How does a binder grip a surface where greasy side chains lie among lysines and exposed backbone? It has to cover the nonpolar parts without stranding polar groups or crowding like charges. The target here is a stress-response A/B barrel domain-containing protein from Litoribrevibacter, and the binder is a nanobody. All structures and binding outcomes are computed, and none has been tested experimentally.

Target sequence: MKKLMLILVMSCFGAGCANWPEASNQALNQTSVERAPKEEMKGRVQHVVLIWFKSDVSEQYIKKVTDETKQLTHIPGVITVNAGQAIPSDRPMVDDSFDLGVTMTFDSVADMKAYVNHPEHKAFLKRYIMGKVEKLSIFDFQ

Starting nanobody: QVQLVETGGGLVQPGGSLRLSCTASGFTSHHNFMTWYRQAPGKQRELVAVIFLDSDVTNYTDSVRGRFTISRDNTKNMVYLQMNSLKPEDTAVYYCNVSGSDSWGQGTQVTVSS

Co-folded model of the target and the binder:
Amino acid sequence: MKKLMLILVMSCFGAGCANWPEASNQALNQTSVERAPKEEMKGRVQHVVLIWFKSDVSEQYIKKVTDETKQLTHIPGVITVNAGQAIPSDRPMVDDSFDLGVTMTFDSVADMKAYVNHPEHKAFLKRYIMGKVEKLSIFDFQ
Amino acid sequence: QVQLVETGGGLVQPGGSLRLSCTASGFTSHHNFMTWYRQAPGKQRELVAVIFLDSDVTNYTDSVRGRFTISRDNTKNMVYLQMNSLKPEDTAVYYCNVSGSDSWGQGTQVTVSS
Repeated sequence: MKKLMLILVMSCFGAGCANWPEASNQALNQTSVERAPKEEMKGRVQHVVLIWFKSDVSEQYIKKVTDETKQLTHIPGVITVNAGQAIPSDRPMVDDSFDLGVTMTFDSVADMKAYVNHPEHKAFLKRYIMGKVEKLSIFDFQ
Repeated sequence: QVQLVETGGGLVQPGGSLRLSCTASGFTSHHNFMTWYRQAPGKQRELVAVIFLDSDVTNYTDSVRGRFTISRDNTKNMVYLQMNSLKPEDTAVYYCNVSGSDSWGQGTQVTVSS
């Protein structure tokens, strides 16, 4: 229902965009503004890490690292941490080959850089990551 | 399609030093860390040292900690292993590798013998 209304608003008009009044667009904009943008419009940073562990690493170890990753929320400047395993997919465009996905948010690039250099983060890397991981992919955006 | 070239090996007496170099080509900024391994005759390849390419975080296997130092030159895509206080047990072929690569170089022989 929400997608149908958005499609109708977005695709409404060659000449006929007048069929969706500004109130319809304003309601979508107001809903978006009130719900999502209040705090995230300040350029909040999204930090995404995908991890492939070495083949000799157990699933039990990966679950342990997943749980320990969630504790990184205690590092100053970290707003949120989410961590979990890849969801298997039959869609060819979905890369579900990683073992552990991590998302973190920060108020600024400076806060993210402070996190990267924080002693607790470095200790986490030494304890759980270095020597166990085959590959990392890291994506940062705002 | 990563290509790795290890250099700097040789014959050295116990207590001596060597500096190994690894030149990597064909990798991108998505390769996050580089690792030195070694393989002694009849043994499995073992991790020696690792460095994250976008930070100063390093780690070592216990038998080399305090004697070996991994470092890199960001401008030349080169990684080094400074090996001090060498022991006969350090005798091996040394290899470097990058994260996510199945490719291996020829390695460089280190022999520690009186």

Numbering is sequential along each chain, not by an antibody scheme. Mutations are always in the binder, while Lys54 and all residues numbered 116 or higher belong to the target. The starting nanobody is the first working design, and each step builds on the best so far.

Would phenylalanine 33 to lysine, asparagine 59 to tyrosine and aspartate 102 to tyrosine, replacing residues beside Val133, Met130 and Glu134 respectively, give a firmer hold? No, the predicted hold is far weaker, and no reliable pose emerges. Putting a charge against nonpolar Val133 may be costly, but the three effects cannot be separated.

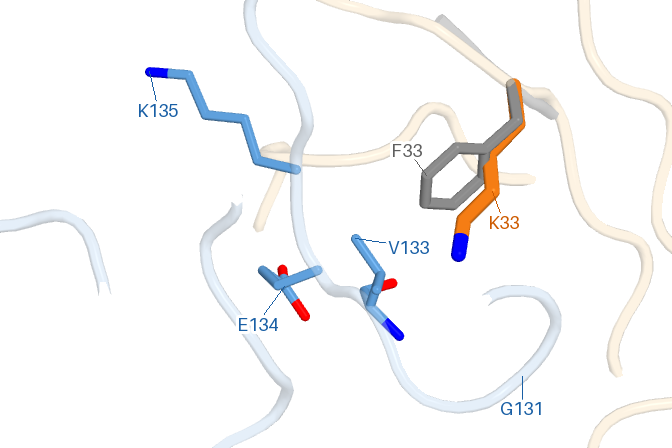
Phenylalanine 33 to lysine, overlaid on the earlier pose near Val133, with old side chains gray, new ones orange and target residues blue. The close-ups each come from a single predicted structure, whose polar contacts are dashed; the text follows the consensus of the predictions, so the two can differ.

Stronger, weaker or unchanged: where do histidine 30 to lysine, serine 99 to alanine and glycine 100 to aspartate belong? His30 grazes Leu136, Ser99 grazes Glu134 and Lys135, and Gly100 hydrogen-bonds to Glu134, backbone to backbone. Far weaker, the prediction says, with no dependable placement. Aspartate might be repelled by Glu134.

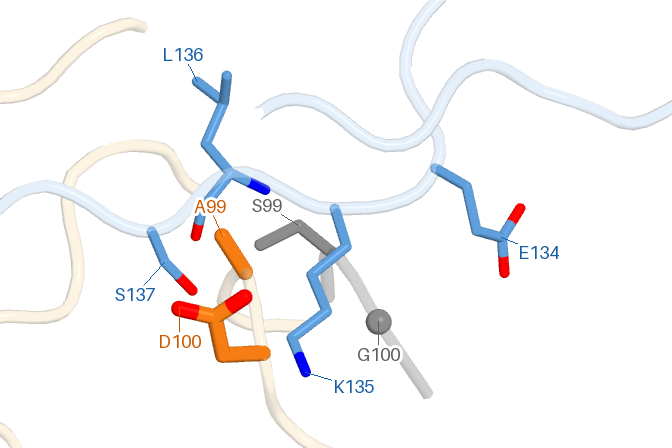
Glycine 100 to aspartate and serine 99 to alanine, near Glu134 and Lys135.

Do asparagine 32 to glycine, valine 57 to tryptophan and serine 99 to threonine tighten or loosen binding? In CDR1, Asn32 bonds to Leu136's backbone; in CDR2, Val57 rests on Lys122, Leu125, Lys126 and Met130; in CDR3, Ser99 hardly touches. Predicted binding is far looser, and the pose is uncertain. Glycine cannot make a side-chain bond, and tryptophan may be too bulky.

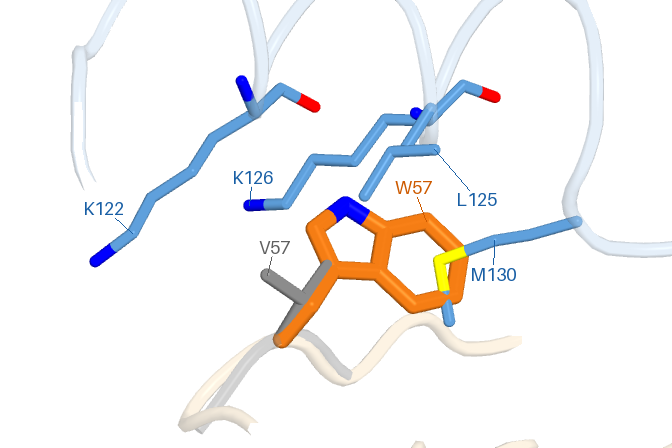
Valine 57 to tryptophan, overlaid on the earlier pose beside Lys122, Leu125, Lys126 and Met130.

Is pairing valine 50 to glutamate with phenylalanine 52 to isoleucine neutral? Both old residues touch Met130, and Phe52 also meets Leu125 and Leu136. No, the pair is predicted to help, and it enters the working design. Glu50 keeps Met130 and adds a hydrogen bond to Gly131's backbone, while Ile52 retains Leu125 and Met130. Ser99 now rests on Lys135. The new bond may anchor the patch, though either mutation could be responsible.

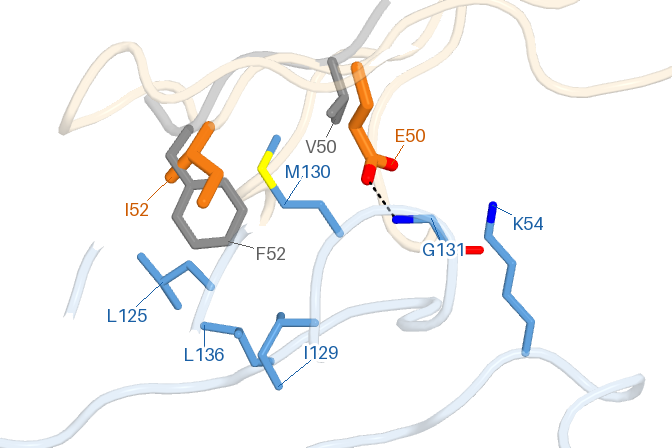
Valine 50 to glutamate and phenylalanine 52 to isoleucine, near Leu125, Met130 and Gly131.

Does serine 99 to arginine, at that Lys135 contact, reduce affinity? Yes, predicted affinity falls. Arg99 bonds to Val133's backbone and lies against Glu134, but brings its positive charge near the target's Lys54. Repulsion may outweigh these contacts and others gained elsewhere.

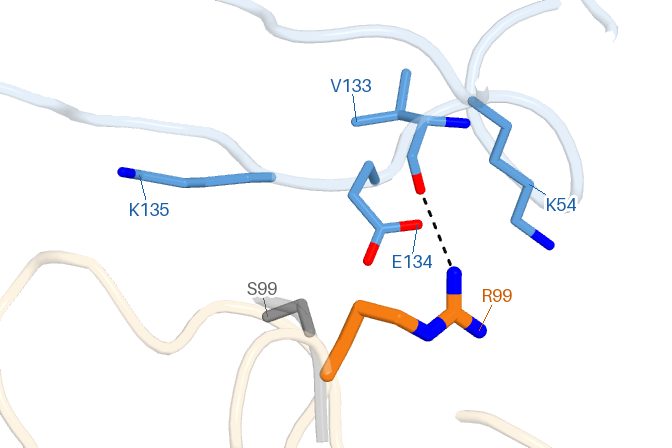
Serine 99 to arginine, with the target's Lys54, Val133, Glu134 and Lys135.

Would the grip be firmer with glutamate 50 to valine, isoleucine 52 to phenylalanine and serine 99 to aspartate? The first two restore the original residues over Met130, and the third alters the Lys135 contact. No, the modelled grip is far weaker, without a trustworthy pose. The reversions surrender the Gly131 bond, and since only Asp99 distinguishes this variant from the start, that acid is suspect too.

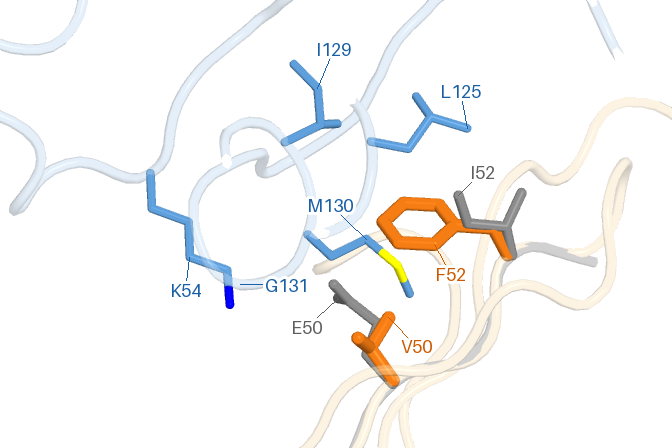
Isoleucine 52 to phenylalanine and glutamate 50 to valine, overlaid on the earlier pose near Leu125, Met130 and Gly131.

How would you sort asparagine 32 to glycine, glutamate 50 to asparagine and isoleucine 51 to valine? Asn32 bonds to Leu136, Glu50 bonds to Gly131, and Ile51 just brushes Met130. They are predicted to be far weaker, and the complex is unresolved. Two hydrogen bonds are plausibly at stake, since asparagine may be too short to reach Gly131.

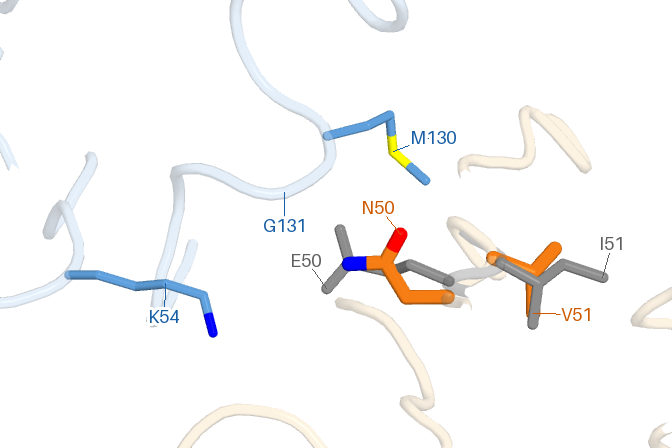
Glutamate 50 to asparagine and isoleucine 51 to valine, near Met130 and Gly131.

Asn59 bonds to Lys126's backbone and touches Met130, so does asparagine 59 to tryptophan bind more tightly or more loosely? More tightly, by prediction, and the mutation is kept. Trp59 spreads over Met130 and Gly131, and framework Leu47 gains contact with the target's Lys54 and Gly131. Glycine leaves room for a broad ring, whose packing apparently outweighs the lost bond.

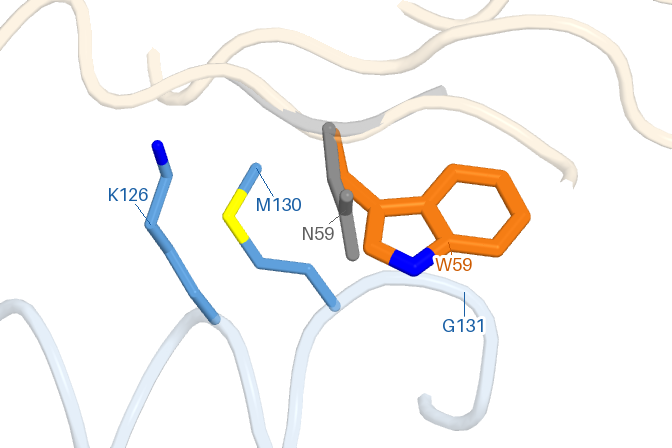
Asparagine 59 to tryptophan, beside Lys126, Met130 and Gly131.

Are phenylalanine 33 to valine, isoleucine 52 to tyrosine and valine 57 to leucine neutral together? Phe33 covers Val133 and Leu136, Ile52 covers Leu125 and Met130, and Val57 meets Lys122, Lys126 and Met130. No, they are predicted to be very damaging, leaving no credible pose. Shrinking one hydrophobic residue while enlarging two may spoil the fit.

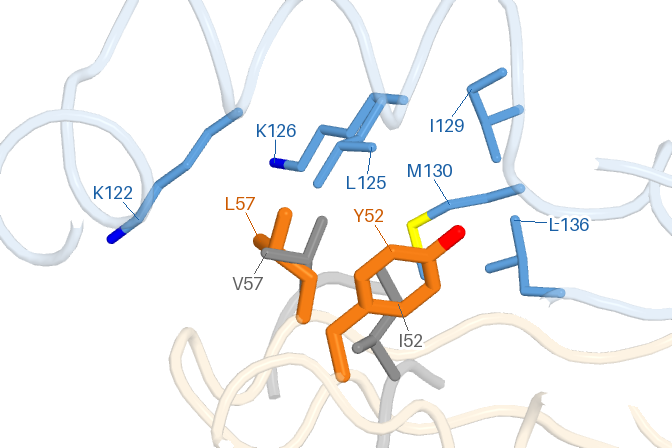
Isoleucine 52 to tyrosine and valine 57 to leucine, around Lys122, Leu125 and Met130.

Do asparagine 32 to glutamate, valine 57 to leucine and threonine 58 to serine lower affinity? Asn32 lies on Leu136, Val57 sits on the helix lysines and Met130, and Thr58 skims Lys126 and Met130. Yes, computed affinity drops. Leu57 adds Leu125 and Ser58 stays marginal, but Glu32 has no stable contact and Glu50 slips off Met130. Those losses may explain the decline.

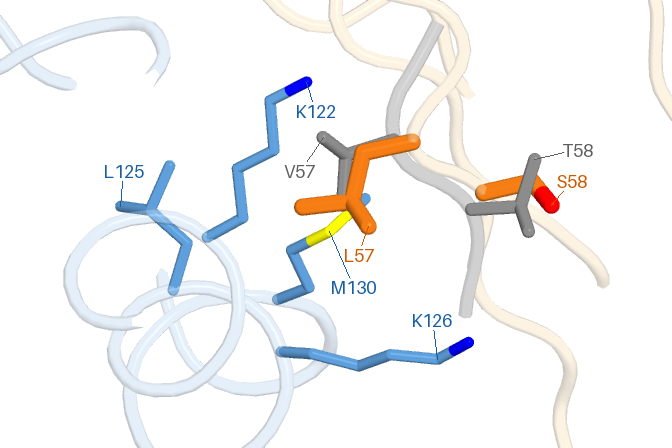
Valine 57 to leucine and threonine 58 to serine, near Lys122, Leu125, Lys126 and Met130.

Would histidine 31 to tyrosine, serine 55 to asparagine and serine 99 to valine hold the target more firmly? Of the old residues, only Ser99 has a lasting contact, with Lys135. Yes, the predicted hold is firmer, and all three carry forward. Tyr31 stays free, Asn55 bonds to Val116's backbone and touches Lys122, and Val99 packs against Val133 and Lys135. Thr58 gains a backbone bond to Lys126, while Asn32 leaves Leu136 and Leu47 leaves the target's Lys54. Better anchoring on both helix and strand is a plausible reason.

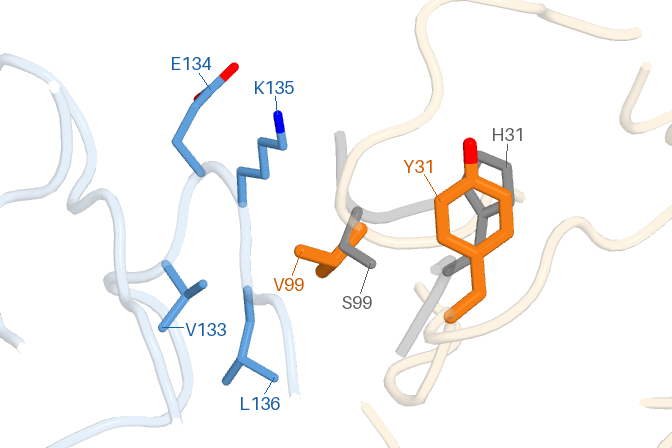
Serine 99 to valine and histidine 31 to tyrosine, with Val133 through Leu136.

Which bin suits threonine 28 to isoleucine, serine 29 to alanine and aspartate 54 to leucine: stronger, weaker or unchanged? The first two residues make no steady contact, and the binder's Asp54 grazes Val116 and Asn117. The prediction is stronger, and the trio joins the working design. Leu54 settles on Val116, a natural nonpolar match. Ile28 and Ala29 remain free, but Tyr31 now meets Leu136, Ser137 and Ile138, so reshaping CDR1 may also contribute.

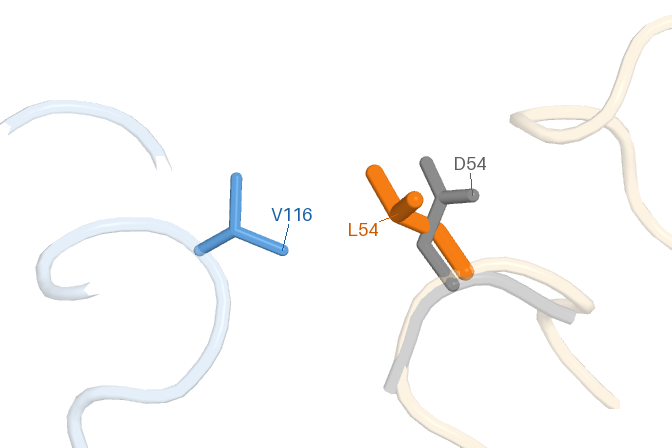
Aspartate 54 to leucine, beside Val116.

Is binding tighter or looser with glutamate 50 to valine and valine 99 to glycine? Glu50 bonds to Gly131, and Val99 by now touches Val133, Lys135 and Leu136. It is predicted to be far looser, with no convincing pose. Removing a hydrogen bond and a nonpolar contact together probably costs two anchors.

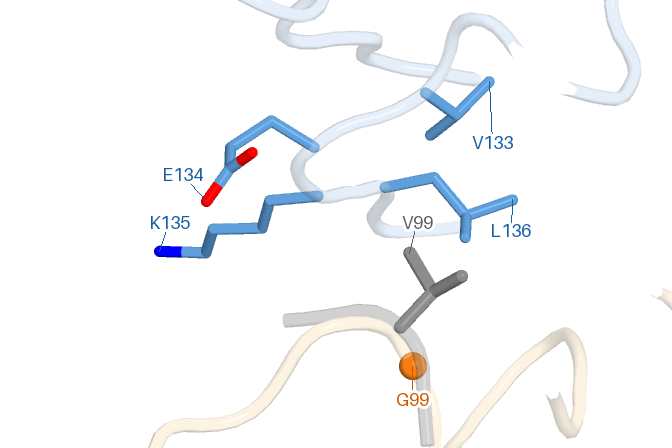
Valine 99 to glycine, overlaid on the earlier pose beside Val133 through Leu136.

Is valine 99 to lysine, at the same strand contact, neutral? No, it is predicted to be detrimental. Lys99 bonds to Val133's backbone and touches Val133 and Glu134, but Phe33 loses Ile129 and Val133, and framework Tyr37 loses its bond to the target's Lys54. As with arginine, a long positive side chain seems ill suited here.

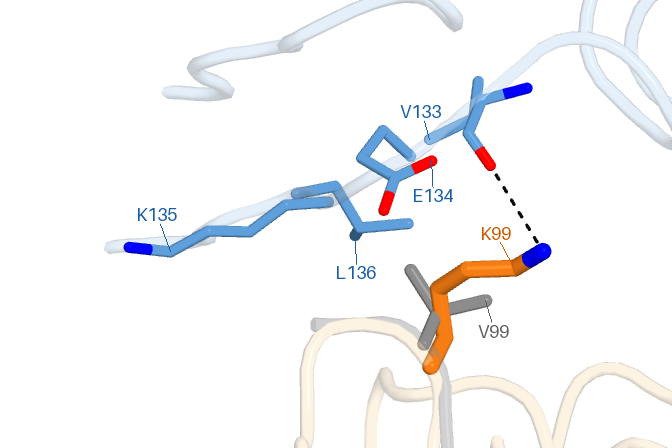
Valine 99 to lysine, beside Val133 through Leu136.

Do glutamate 50 to glutamine, threonine 58 to asparagine and glycine 100 to arginine reduce affinity? The old residues bond to Gly131, Lys126 and Glu134, respectively. Yes, predicted affinity falls sharply. Gln50 preserves its bond, but the other two vanish, and Arg100 sits near the like-charged Lys135. Tyr31 and Tyr37 also lose contacts, despite gains at Phe33 and Leu47. Lost backbone bonds and repulsion are likely culprits.

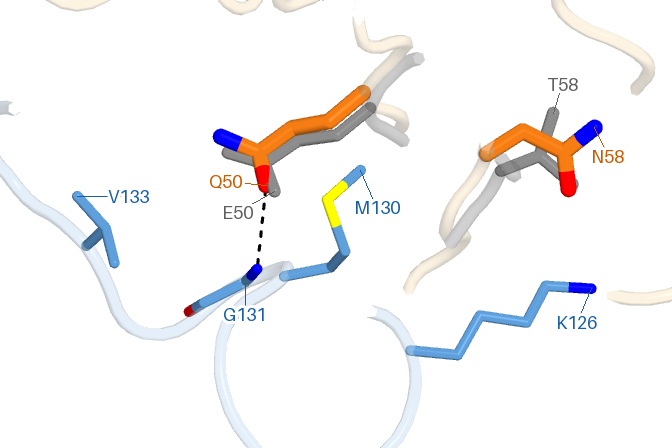
Glutamate 50 to glutamine and threonine 58 to asparagine, near Lys126, Met130 and Gly131.

Would asparagine 55 to aspartate, where the amide bonds to Val116's backbone and touches Lys122, strengthen the hold? No, the computed hold is far weaker. Asp55 only skims Val116, Asn117 and Lys122. Aspartate has a similar shape but cannot donate a side-chain hydrogen bond, which a backbone carbonyl would need, and nearby Lys122 apparently does not compensate.

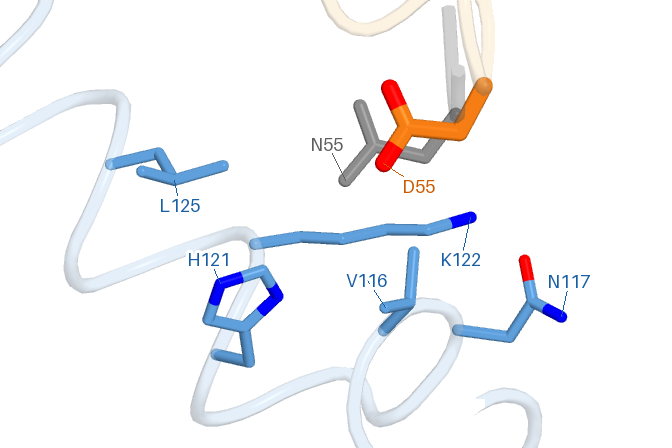
Asparagine 55 to aspartate, near Val116, Asn117 and Lys122.

Where would you place leucine 54 to isoleucine with valine 57 to isoleucine? Leu54 touches Val116, and Val57 touches Lys122, Lys126 and Met130. They fall among the predicted weaker binders. Both isoleucines keep those partners, but Phe33 loses Val133 and Asn55 loses Lys122. Altered shapes may shift the loops, though the contacts do not show how.

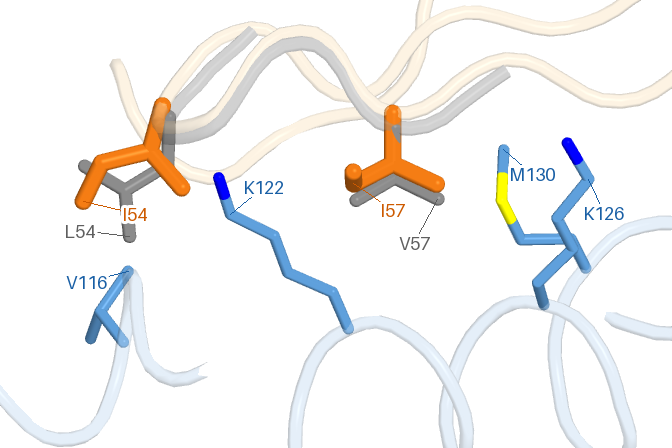
Valine 57 to isoleucine and leucine 54 to isoleucine, with Val116, Lys122, Lys126 and Met130.

The best design overall is the one completed by Ile28, Ala29 and Leu54, which also carries Tyr31, Glu50, Ile52, Asn55, Trp59 and Val99. Its predicted binding is far better than the start's, and its modelled interface is confident.

Final nanobody: QVQLVETGGGLVQPGGSLRLSCTASGFIAHYNFMTWYRQAPGKQRELVAEIILLNDVTWYTDSVRGRFTISRDNTKNMVYLQMNSLKPEDTAVYYCNVVGSDSWGQGTQVTVSS

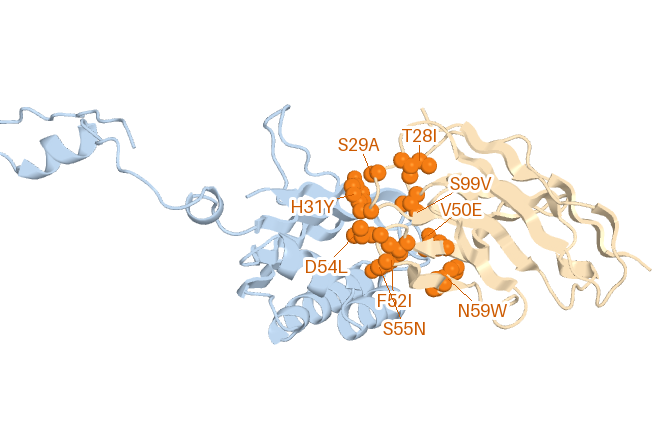
The final complex, with the target pale blue, the binder pale orange and side chains that differ from the start as orange spheres.

What, then, does this target want? The predictions favor closely fitted nonpolar side chains: Ile52, Val57 and the broad Trp59 around Met130, Leu54 on Val116, and Tyr31, Phe33 and Val99 along the stretch from Val133 to Ile138. They also favor hydrogen bonds to the target's backbone, from Glu50 to Gly131, Asn55 to Val116, Thr58 to Lys126 and Gly100 to Glu134, with Tyr37 bonding to the target's Lys54. Single mutations give the clearest guidance: prefer tryptophan to asparagine at binder position 59, keep the amide at 55, and avoid long positive side chains at 99. Combined mutations caution, less certainly, against shortening 50, shrinking 33, enlarging 57 or placing a charge at 100.